# Editing an antibody Fv against a PIN family toxin

The target is a putative PIN family toxin from a Flavobacteriaceae toxin-antitoxin system.

Target sequence: MKKEKIILDTNLWISFIISDKLKSLDIILKENNVKFLYSSHLLEEIDNVIRRPKFKKYFSESNWYLLIELFTTYGIQIDVVSNLAICRDSKDNFLLNLAIDGKADFLITGDNDLLVLEKIENTRIVTFSDYINNKPIK

Starting Fv, with heavy chain (HC) and light chain (LC) each numbered sequentially: VH: QVQLVQSGAEVKKPGASVKVSCKASGYTFTDYAIHWVRQAPGQGLEYMGWIDPEDGDTNYAQKFQGRVTMTRDTSISTVYMEVRRLRSDDTAVYYCATERLFFGVWGQGTLVTVSS VL: DIVMTQSPSSLSASVGDRVTITCRASQNIAFYLHWYQHEPGKAPKLLIYAATNLQGGVTSRFSGSGSGTDFTLTISTLQPEDFATYYCLQNVSYRLTFGGGTKVDIK

Every structure and outcome here is computed, not measured.

1. What happens with phenylalanine in place of LC Tyr32 and lysine in place of LC Ser93? The variant comes out ahead in the prediction and becomes the baseline. The ring at 32 sheds its hydroxyl, stays against target Trp64 and Ile68, and adds target Arg51. The serine only grazes that arginine, whereas the lysine forms a salt bridge with target Glu61. Either edit could outweigh the accompanying loss of contact between HC Leu101 and target Glu44.

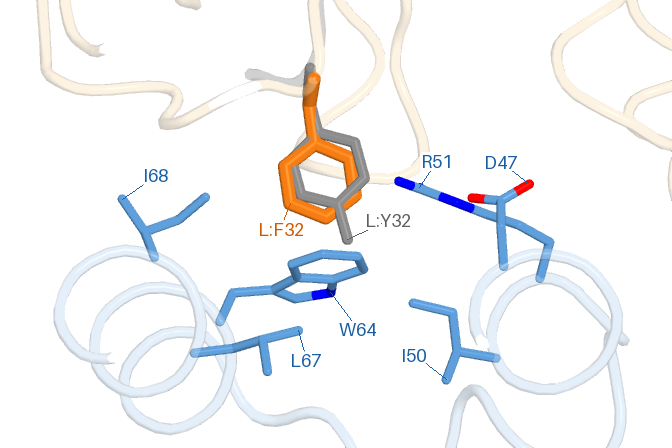
Phenylalanine (orange) in place of LC Tyr32 (gray), with target residues in blue, including Arg51, Trp64 and Ile68. Each close-up shows one of several predicted models, with close polar atoms joined by dashes; the text goes by what most predictions agree on, which may be fewer bonds.

2. How does a shorter acid fare, with aspartate in place of HC Glu99? It outperforms the baseline in silico and is carried forward. Glutamate rests against target Arg51, while aspartate only skims target Asp47 and Arg51. Meanwhile, HC Leu101 regains target Glu44, and LC Asn91 settles against target Arg51. The shorter side chain may help by leaving its neighbors room.

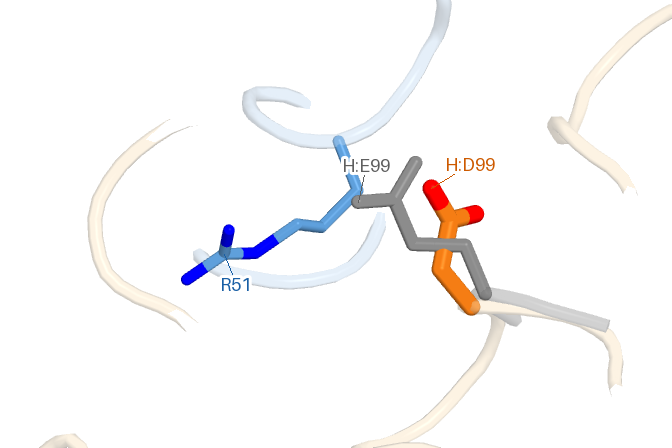
Aspartate in place of HC Glu99, beside target Arg51.

3. What about methionine in place of HC Tyr32, with glutamate in place of LC Phe31? The pair comes out far behind in the prediction and is dropped, with no reliable placement on the target. The tyrosine hydrogen-bonds to the backbone of target Asn48 and lies against target Arg52, and the phenylalanine covers target Leu43 and Phe71. Methionine lacks the hydroxyl, and glutamate brings charge to a greasy patch, so either could be responsible.

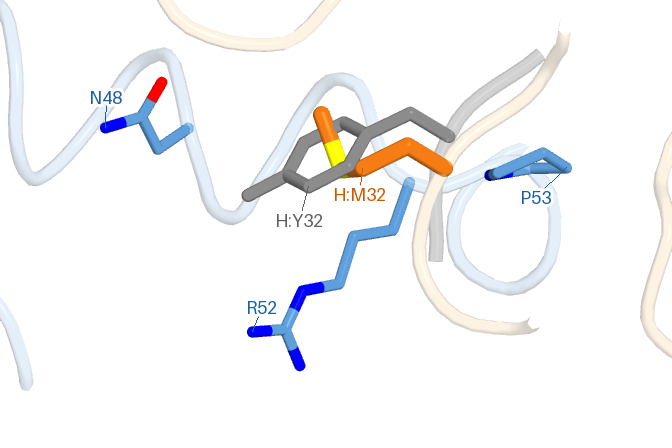
Methionine in place of HC Tyr32, near target Asn48, Arg52 and Pro53.

4. What follows from glycine in place of HC Asp31 and arginine in place of LC Tyr94? Together they are expected to reduce affinity sharply, so the baseline stands. No trustworthy complex emerges. The aspartate only brushes target Arg52 and Pro53, while the tyrosine leans on target Lys56. Arginine might repel that lysine, and glycine might loosen its own loop, but the effects cannot be separated.

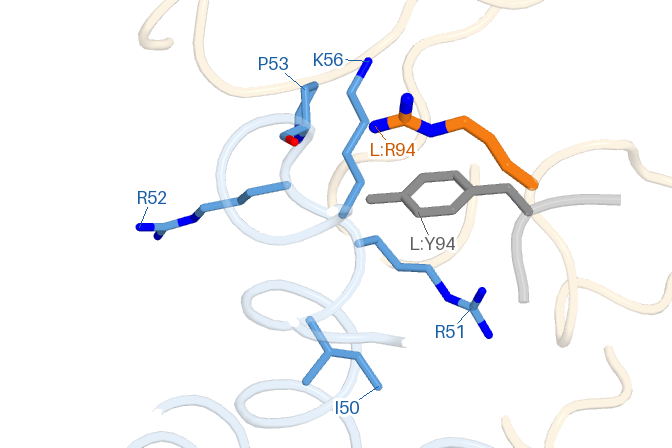
Arginine in place of LC Tyr94, with target Arg51, Pro53 and Lys56.

5. Does histidine in place of HC Leu101 make a difference? It finishes about level in the prediction, and leucine stays. Leucine touches target Glu44 and Asn48. Histidine gives up Asn48 and hydrogen-bonds to Glu44, but LC Tyr49 loses both its hydrogen bond and its packing with that glutamate. The new bond seems merely to replace an existing one.

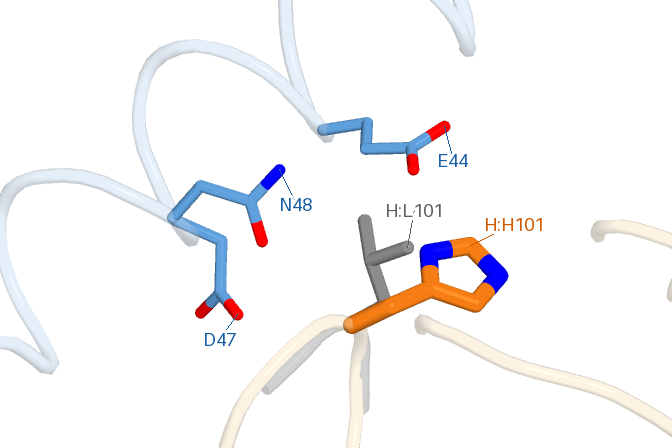
Histidine in place of HC Leu101, near target Glu44, Asp47 and Asn48.

6. Where do tryptophan in place of HC Asp52 and glutamine in place of LC Tyr94 lead? This variant underperforms badly in silico and is set aside, its binding geometry unresolved. In the baseline, the aspartate meets target Pro53 and the tyrosine meets target Lys56. Tryptophan may be too bulky beside the proline, or glutamine may be a poor substitute for a flat ring along the lysine.

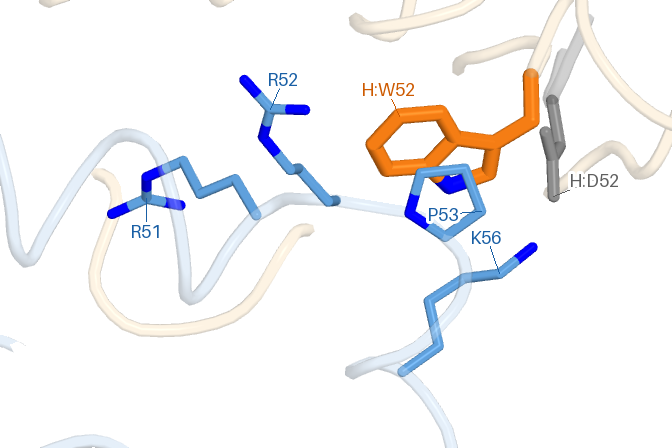
Tryptophan in place of HC Asp52, with target Arg51, Arg52, Pro53 and Lys56.

7. What does leucine in place of LC Ala30 do? This single edit is expected to reduce affinity greatly and is not kept. Alanine's methyl group sits against target Ile68, and with leucine the Fv finds no convincing position. Although a larger hydrophobic group suits isoleucine chemically, there is probably no space for it.

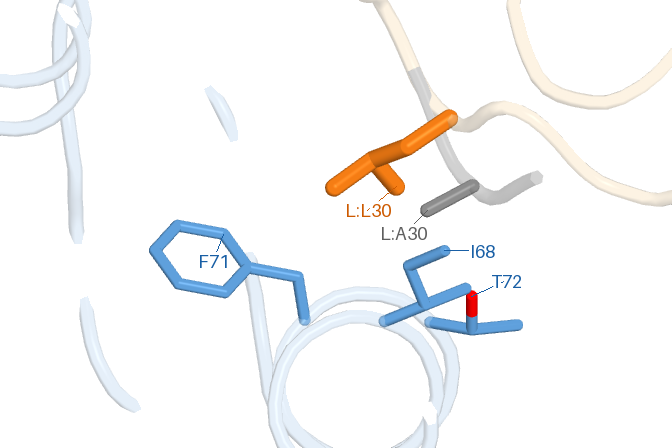
Leucine in place of LC Ala30, beside target Ile68, Phe71 and Thr72.

8. And methionine in place of LC Ala30, together with asparagine in place of HC Asp57? The prediction puts this variant far behind, without a dependable structure, and the baseline holds. Methionine, though flexible, may crowd target Ile68 as leucine seems to. However, neutral asparagine also cannot keep the aspartate's salt bridge to target Lys56, so neither edit can be singled out.

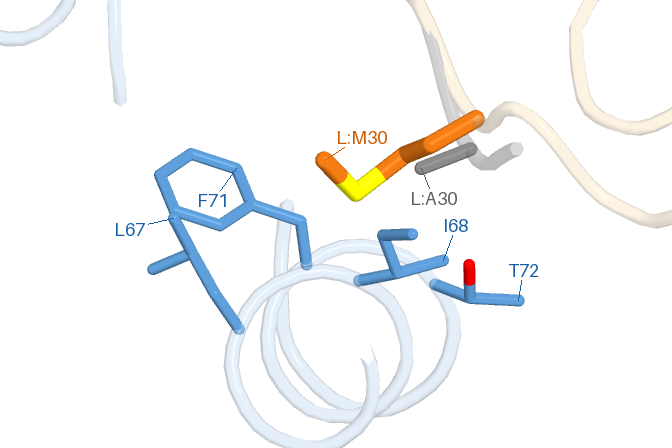
Methionine in place of LC Ala30, near target Leu67, Ile68, Phe71 and Thr72.

9. What if the hydroxyl returns, with tyrosine in place of LC Phe32? The reversal underperforms in silico, so phenylalanine remains. Both rings contact target Trp64 and Ile68, and here tyrosine even adds target Arg51, so the contacts alone do not explain the result. Burying a polar hydroxyl among hydrophobic residues may be costly. Because LC Lys93 is unchanged, this variant isolates a predicted benefit of phenylalanine.

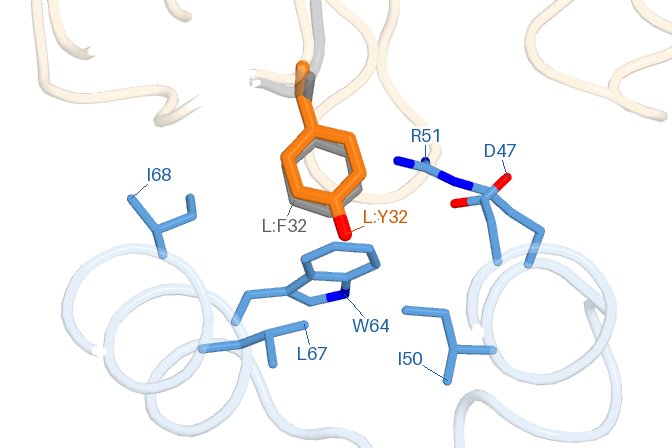
Tyrosine in place of LC Phe32, with target Ile50, Arg51, Trp64 and Ile68.

10. How does leucine in place of LC Phe31 compare? It comes out behind in the prediction and is discarded. Leucine retains the ring's partners, target Leu43 and Phe71, and also reaches target Tyr38. Touching more residues need not mean fitting better, and an aromatic face may simply match this patch more closely.

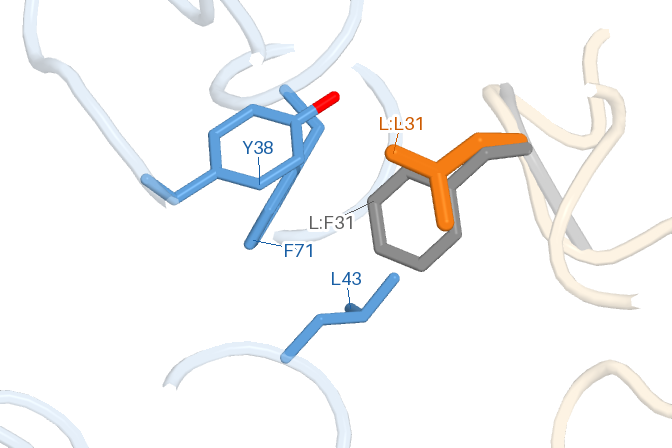
Leucine in place of LC Phe31, beside target Tyr38, Leu43 and Phe71.

11. What comes of tyrosine in place of HC Asp31? The edit is expected to reduce affinity, and aspartate is retained. Tyrosine lies against target Arg52, whereas aspartate hardly reaches that residue or target Pro53. The closer contact does not account for the decline, but a negative charge near the arginine may be worth more than added packing.

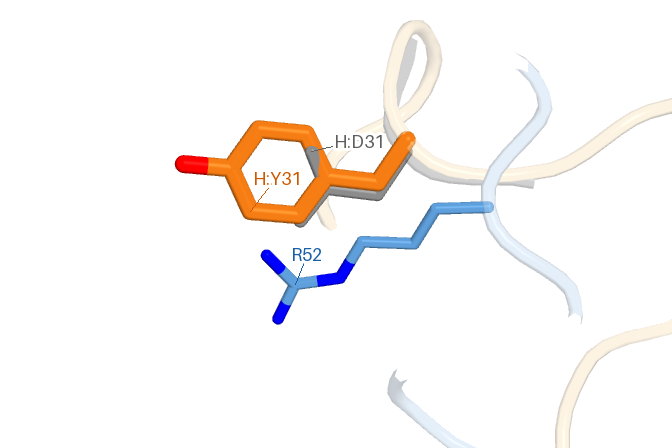
Tyrosine in place of HC Asp31, next to target Arg52.

12. What is the effect of isoleucine in place of HC Asp52 plus glutamate in place of HC Asp57? The pair is expected to enhance affinity, and both edits enter the baseline. Position 52 still touches target Pro53, position 57 keeps its salt bridge with target Lys56, and HC Tyr32 gains contact with target Arg51. Isoleucine may better suit the nonpolar proline ring, or the longer acid may reach the lysine more comfortably.

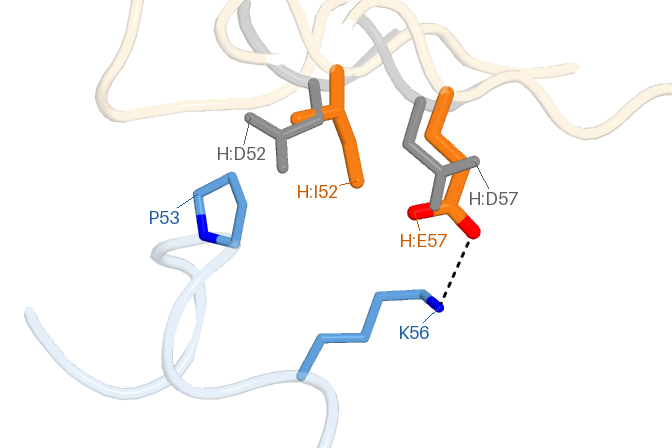
Isoleucine in place of HC Asp52 and glutamate in place of HC Asp57, with target Pro53 and Lys56.

13. How do leucines in place of HC Tyr32 and HC Glu57 fare? They underperform heavily in silico, give no credible complex, and are left out. The tyrosine hydrogen-bonds to the backbone and side chain of target Asn48 and nestles against target Arg51 and Arg52, while the glutamate pairs with target Lys56. A leucine side chain supplies neither hydrogen bonds nor charge, so both losses plausibly matter.

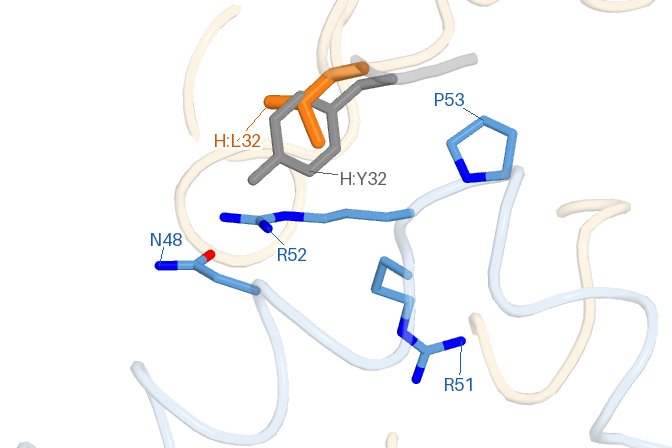
Leucine in place of HC Tyr32, near target Asn48, Arg51, Arg52 and Pro53.

14. What results from leucine in place of HC Ile52 and aspartate in place of LC Asn53? The variant falls far behind in the prediction, its arrangement uncertain, and the baseline is unchanged. The isoleucine contacts target Pro53, while the asparagine touches target Ser40 and hydrogen-bonds to target Gln77. Aspartate removes a hydrogen-bond donor and adds charge, although leucine's different branching could also be at fault.

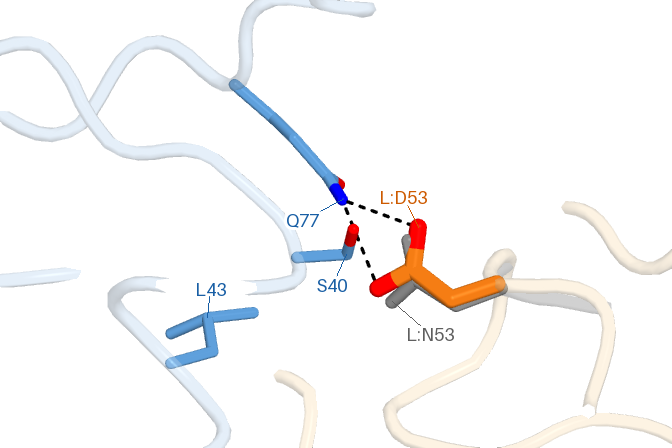
Aspartate in place of LC Asn53, with target Ser40, Leu43 and Gln77.

The best design is variant 12, which comes out far ahead of the start in the prediction and has a confidently modelled interface. It carries HC Ile52, Glu57 and Asp99, with LC Phe32 and Lys93.

Final sequence: VH: QVQLVQSGAEVKKPGASVKVSCKASGYTFTDYAIHWVRQAPGQGLEYMGWIIPEDGETNYAQKFQGRVTMTRDTSISTVYMEVRRLRSDDTAVYYCATDRLFFGVWGQGTLVTVSS VL: DIVMTQSPSSLSASVGDRVTITCRASQNIAFFLHWYQHEPGKAPKLLIYAATNLQGGVTSRFSGSGSGTDFTLTISTLQPEDFATYYCLQNVKYRLTFGGGTKVDIK

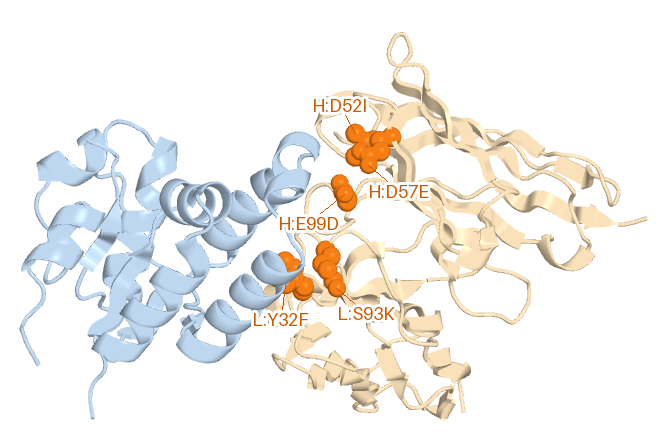
The whole final complex, with the target pale blue, the binder pale orange, and side chains that differ from the start as orange spheres.

What does this target want from a binder? On its hydrophobic surface, the predictions favor phenylalanine at LC 31 against target Leu43 and Phe71, phenylalanine at LC 32 against target Trp64 and Ile68, and a small alanine at LC 30. Elsewhere they favor a short acid at HC 99 and aspartate over tyrosine at HC 31.

With support only from paired edits, they also favor lysine at LC 93 for target Glu61, isoleucine at HC 52 for target Pro53, and an acid at HC 57 plus tyrosine at LC 94 for target Lys56. The same caution applies to keeping the hydrogen bonds from HC Tyr32 to target Asn48 and from LC Asn53 to target Gln77.

The predictions discourage bulk at LC 30, a hydroxyl at LC 32, loss of the ring at LC 31, and combinations that strip out established hydrogen bonds or salt bridges.